The target was a surface antigen from Chlorella, represented by a sequence that may cover only one domain of the protein. Its binding site was mostly helical, combining hydrophobic and charged side chains with a short loop. The binder was a 70-residue miniprotein with two helices.

Target sequence: MSLLRRRTVLRRFFAALERIASNVGLIREAGKEFRLFSAEEVTLVRQLAESRQRLQDLRAQRDEESRLVHSILARQVKEAVANRPNN

Starting binder sequence: SEEEEEKLEKLLDSFLDIEEKQDEIKDEIEDIKELKKEGADEDEIEELASKVRKKQKKVKKKMKKILEKL

All structures and binding outcomes were computational estimates, and none was measured. Each candidate was made from, and compared with, the best design up to that point, called the working design. Mutations always refer to the binder.

The first candidate had valine in place of Arg53 and serine in place of Leu70, and was a much poorer predicted binder. On the second helix, Arg53 had hydrogen-bonded to the backbone of the target's loop at Phe34 and Arg35 and rested against Leu36, whereas Leu70 had only grazed target Ser51. Valine cannot make those side-chain hydrogen bonds, a plausible cause, although the candidate could not be placed reliably on the target.

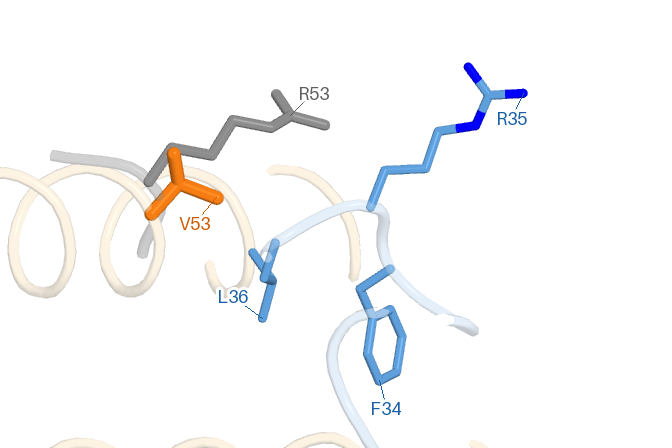
Valine in place of Arg53 beside target Phe34, Arg35 and Leu36, with the old side chain gray, the new one orange and target residues blue. The close-ups each come from a single predicted structure, whose polar contacts are dashed; some don't hold up in repeat predictions, and the text doesn't count them.

With tryptophan in place of Leu11 and tyrosine in place of Phe15, Lys26 and Leu67, predicted binding was far weaker. Leu11 and Phe15 had both lain against target Phe13, with Phe15 also reaching Leu17, Ile20 and Leu48. Lys26 had hydrogen-bonded to target Asn23, and Leu67 had met Gln47 and Leu48. The larger side chains may have crowded the interface, but the model was too uncertain to show where.

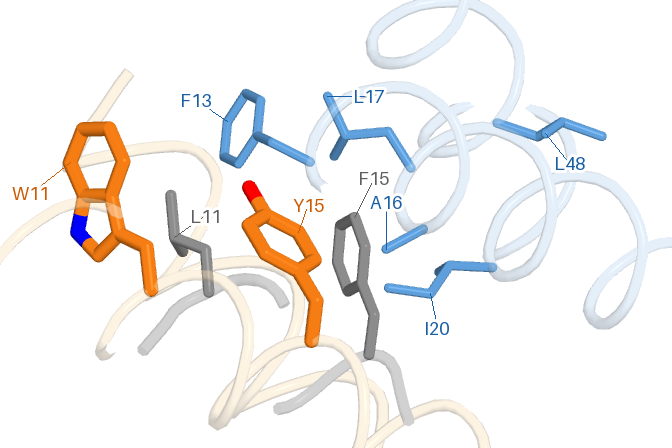
Tyrosine in place of Phe15 and tryptophan in place of Leu11, near target Phe13, Leu17, Ile20 and Leu48.

Phenylalanine in place of Leu12, valine in place of Ile18, arginine in place of Met63 and glutamate in place of Lys64 together ranked far worse. The original residues had contacted target Arg12 and Phe13, Ile20, Leu44 and Glu40, respectively. No dependable complex emerged, though reversing the charge at position 64 would be expected to turn a salt bridge with Glu40 into repulsion.

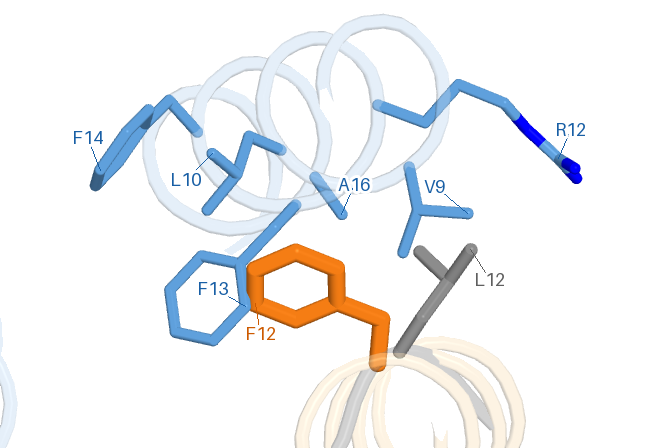
Phenylalanine in place of Leu12, overlaid on the earlier design's pose, near target Val9, Arg12 and Phe13.

Leucine in place of Ile25, combined with valine in place of Ile32, was predicted to be deleterious. These first-helix isoleucines had touched target Ile27 and Phe34, respectively. Both mutations preserved hydrophobicity, so side-chain shape or reach may have mattered, but the new contacts could not be established.

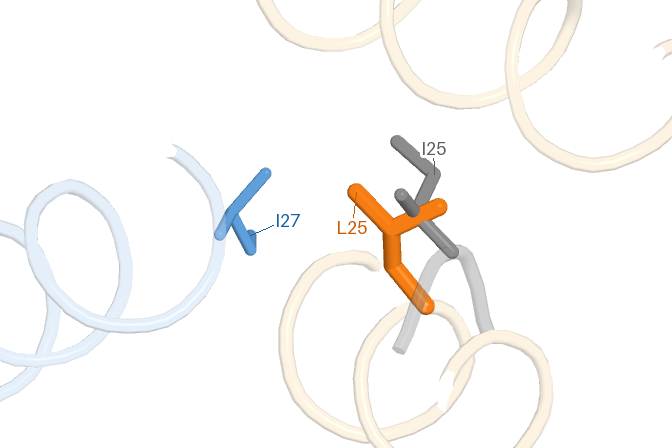
Leucine in place of Ile25 next to target Ile27.

The modelled interaction became much weaker with methionine in place of Ala49 and leucine in place of Arg53. Ala49 had only brushed target Leu36. Like valine, leucine could not reproduce the arginine's hydrogen bonds to the target's loop, although the added bulk at position 49 could also have contributed. The binding arrangement remained uncertain.

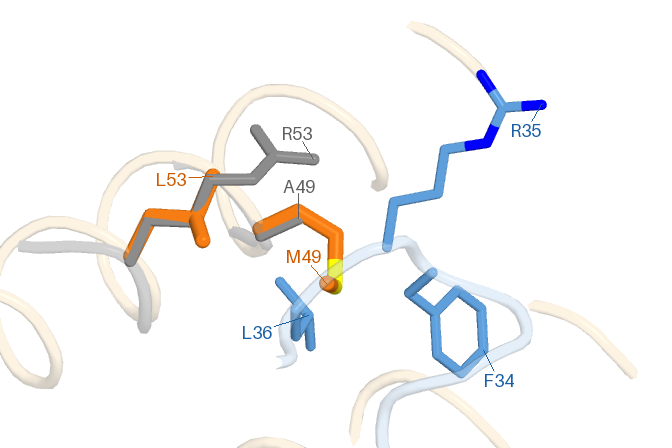
Leucine in place of Arg53 and methionine in place of Ala49, superimposed on the earlier pose, with target Phe34, Arg35 and Leu36.

A candidate with tyrosine in place of Phe15, leucine in place of Ile25, methionine in place of Arg53 and serine in place of Leu70 ranked far worse and gave no trustworthy pose. Methionine offered some of arginine's length without its hydrogen-bond donors, while tyrosine brought a hydroxyl to a position facing target Phe13, Leu17, Ile20 and Leu48. Either could have been costly, as could the other mutations.

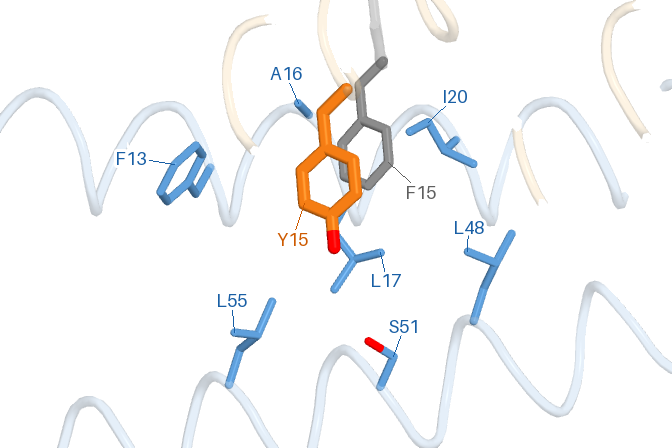
Tyrosine in place of Phe15 among target Phe13, Leu17, Ile20 and Leu48.

Arginine in place of both Glu19 and Gln56, glycine in place of Lys26 and glutamine in place of Ile66 produced a much poorer predicted binder. Glu19 had formed a salt bridge with target Arg19, which a second arginine would probably repel. Glycine removed the side chain that bonded to target Asn23 and may also have loosened the helix. Gln56 and Ile66 had made only marginal contact, and their replacements could not be positioned with confidence.

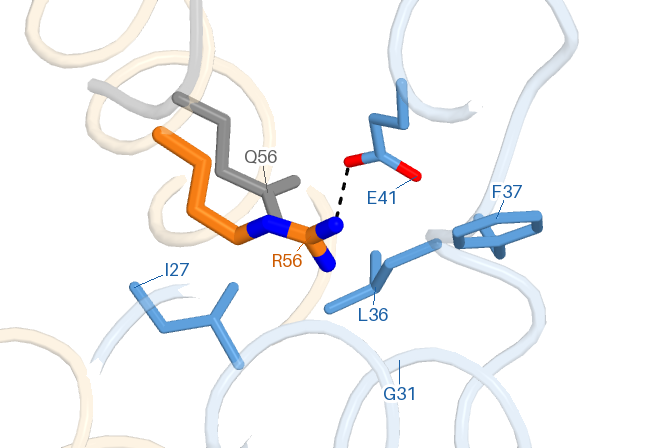
Arginine in place of Gln56 near target Ile27, Leu36, Phe37 and Glu41.

Predicted binding was weaker with tryptophan in place of Leu8 and tyrosine in place of Ile29. Leu8 had rested on target Leu10 and Phe13, and Ile29 on Ala30 and Leu36. The indole's bulk or the tyrosine's hydroxyl may have suited these nonpolar surfaces poorly, but an unreliable model left the question open.

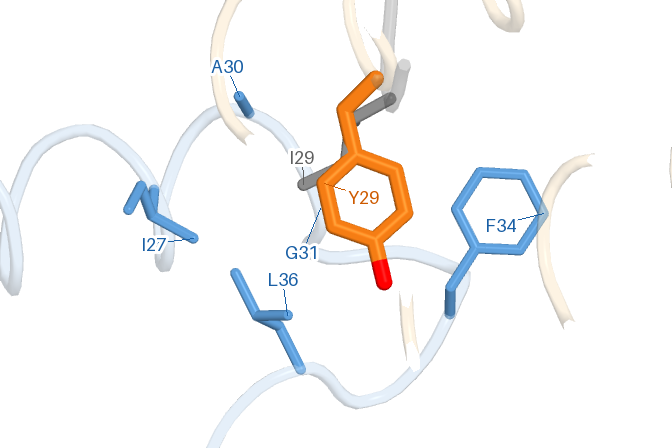
Tyrosine in place of Ile29 beside target Ile27, Ala30, Phe34 and Leu36.

Phenylalanine in place of Glu9, glutamate in place of both Lys33 and Leu67, and arginine in place of Val52 were jointly predicted to be strongly deleterious. Glu9 had paired with target Arg5, and Lys33 had lain against Ala30 and Phe34. Val52 and Leu67 had covered target Leu36 and Leu48, respectively, where new charges would probably be hard to bury. No credible complex was available to confirm this.

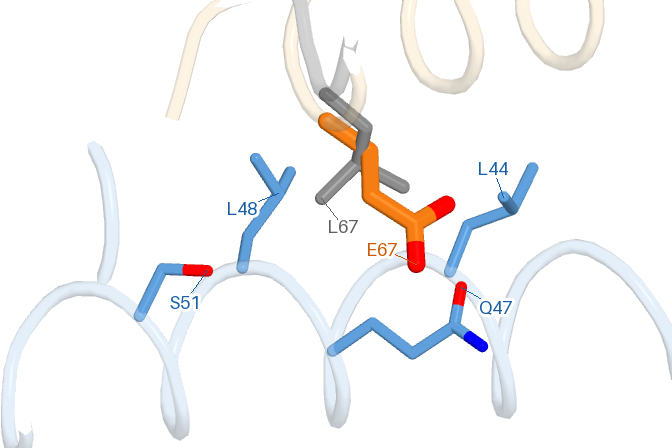
Glutamate in place of Leu67, laid onto the earlier pose, near target Leu44, Gln47, Leu48 and Ser51.

Arginine in place of Lys26 with methionine in place of Leu67 ranked worse. Lys26 had contacted target Asn23, Leu26 and Ile27, and Leu67 had contacted Gln47 and Leu48. Both mutations were conservative, and with the pose unresolved, the contacts did not explain the result.

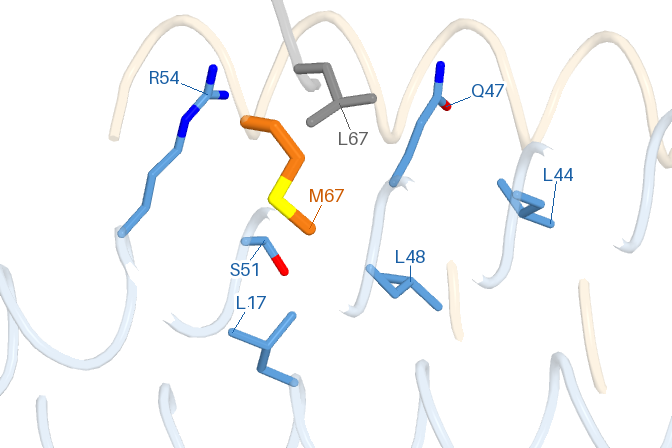
Methionine in place of Leu67 near target Leu44, Gln47 and Leu48.

The next candidate had aspartate in place of Glu5, arginine in place of Lys26, phenylalanine in place of Ile29 and leucine in place of Ile32. It was a better predicted binder and became the working design, keeping all four mutations. Asp5 formed a salt bridge with target Arg6, which the glutamate had merely touched. Phe29 retained the contacts with target Ala30 and Leu36 and added Ile27, Gly31 and Phe34, while Leu32 stayed against Phe34. Arg26 touched only target Leu26, giving up the hydrogen bond to Asn23. Elsewhere, binder Ala49 reached Phe34 and Gln56 reached Leu36, while Val52 left Leu36 and Arg53 lost its bond to Arg35. The salt bridge and broader aromatic packing plausibly outweighed these losses, although no mutation was isolated.

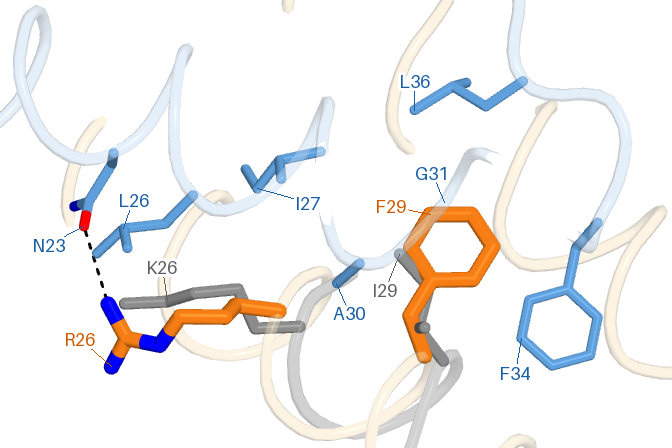
Phenylalanine in place of Ile29 and arginine in place of Lys26, with target Asn23, Leu26, Ile27, Ala30, Phe34 and Leu36.

Lysine in place of Arg26 and isoleucine in place of Leu67 were together predicted to be neutral, and were not retained. Lysine touched target Leu26 as arginine had. Ile67 kept target Leu48 and exchanged Gln47 for Leu44, suggesting that either branched side chain could cover this patch.

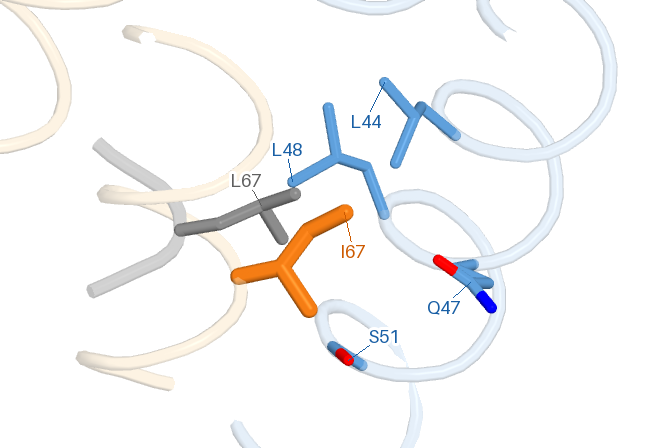
Isoleucine in place of Leu67 beside target Leu44, Gln47, Leu48 and Ser51.

With leucine in place of Glu9 and alanine in place of Phe15, predicted binding was far stronger, and both mutations entered the working design. Leu9 gave up the salt bridge to target Arg5 but kept Val9 and gained Met1, both suitable partners for a nonpolar side chain. Ala15 touched only target Phe13, whereas phenylalanine had also reached Ala16, Leu17, Ile20 and Leu48. Meanwhile, binder Asp5 gained a hydrogen bond to the backbone of Met1, Glu19 reached Ala16 and Met63 reached Ile20. Removing the ring may have let the helices settle more closely onto the target, but its effect could not be separated from that of Leu9.

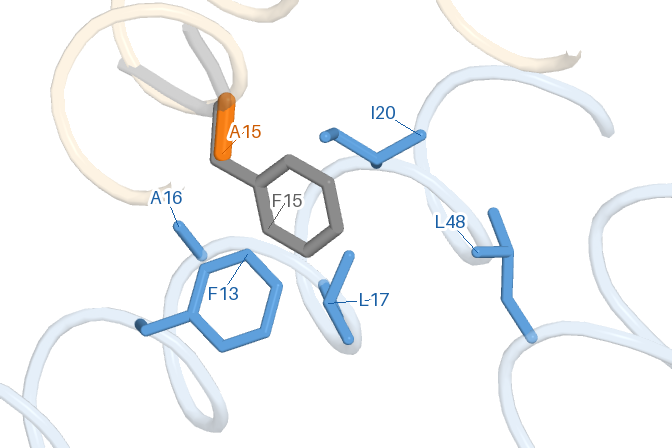
Alanine in place of Phe15 near target Phe13, Ala16, Leu17, Ile20 and Leu48.

Lysine in place of Ala49 and histidine in place of Gln56 weakened the modelled interaction. Lys49 added target Leu36 to its contact with Phe34. His56 preserved the hydrogen bond to target Glu41 but traded Leu36 for Phe37. Despite gains elsewhere, including a bond from binder Arg26 to Asn23, Ile45 lost its contact with Phe34 and Arg53 its bond to that residue's backbone. The larger side chains may have disturbed the fit around the loop.

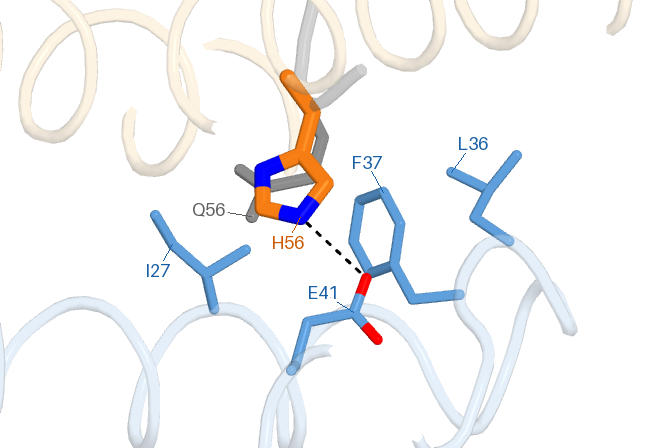
Histidine in place of Gln56 near target Ile27, Leu36, Phe37 and Glu41.

Leucine in place of Ala15, lysine in place of Arg26 and isoleucine in place of both Phe29 and Leu67 gave a poorer predicted binder. Leu15 regained target Ala16, Leu17 and Ile20, but binder Glu19 lost Ala16. Ile29 gained target Ile27 but, like binder Ala49, no longer reached Phe34. Lys26 bonded to target Asn23, and Ile67 added Leu44. Because those two mutations had been neutral as a pair in an earlier background, the bulk at position 15 or the missing ring at 29 was the likelier cause.

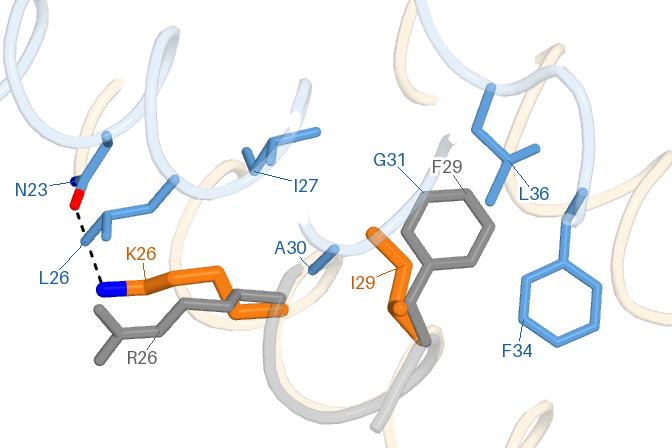
Isoleucine in place of Phe29 and lysine in place of Arg26, with target Asn23, Ile27, Ala30, Phe34 and Leu36.

Phenylalanine in place of Leu8, isoleucine in place of Glu30, arginine in place of Lys33 and glutamine in place of Leu70 ranked far worse. Phe8 kept target Leu10 but lost Val9, Arg33 only skimmed Glu33 and Phe34, and position 30 remained peripheral. Gln70 hydrogen-bonded to target Ser51 but lost the leucine's contact with Phe13, and binder Lys60 lost its salt bridge to Glu40. The new hydrogen bond apparently did not offset these losses.

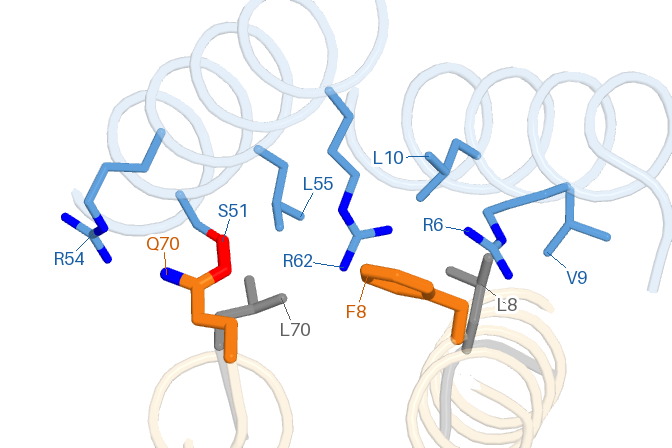
Glutamine in place of Leu70 and phenylalanine in place of Leu8, near target Val9, Leu10 and Ser51.

Predicted binding was much weaker with leucine in place of Ile25 and tryptophan in place of Ile45. The new residues kept their respective target partners, Ile27 and Phe34, so local contacts explained little. However, binder Glu19 lost Ala16, Ala49 lost Phe34 and Met63 lost Ile20, suggesting a wider shift. Every candidate containing Leu25 had ranked worse, though it was never tested alone.

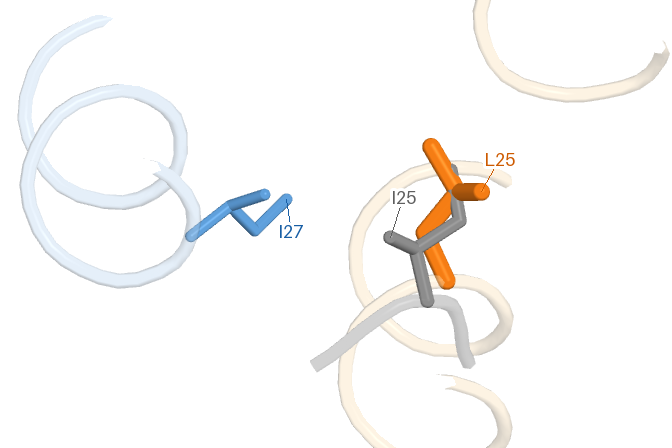
Leucine in place of Ile25 against target Ile27.

The best design overall carried Asp5, Leu9, Ala15, Arg26, Phe29 and Leu32. It was a far better predicted binder than the starting design, with a confidently modelled interface.

Final binder sequence: SEEEDEKLLKLLDSALDIEEKQDEIRDEFEDLKELKKEGADEDEIEELASKVRKKQKKVKKKMKKILEKL

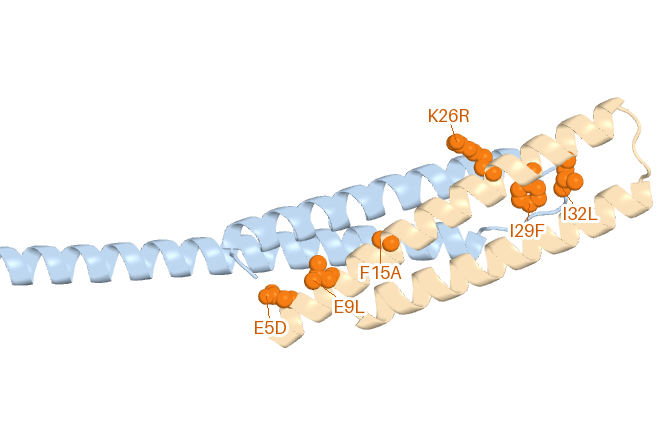
The final complex, with the target pale blue, the binder pale orange and side chains differing from the start as orange spheres.

Overall, the predictions favored well-fitted hydrophobic side chains along both helices, bearing in mind that mutations were only tested in groups. Binder leucines 8, 9, 11, 12 and 70 covered the target's Met1, Val9, Leu10 and Phe13, accompanied by a small residue at position 15. Ile18, Ile25 and Met63 met target Ile20, Ile27 and Leu44, and position 67 accepted leucine or isoleucine against Leu48. Phe29, Leu32, Ile45 and a small Ala49 surrounded target Phe34.

The favored polar residues complemented their target partners: Asp5 for Arg6, Glu19 for Arg19, Gln22 for Asn23, Arg53 for the Phe34 backbone, Gln56 for Glu41, and Lys60 and Lys64 for Glu40. The predictions argued against combinations that reversed the charge at binder positions 19 or 64, replaced Arg53 with a nonpolar residue, put leucine at 25, added bulk at 8, 15, 45 or 49, or made 67 or 70 polar.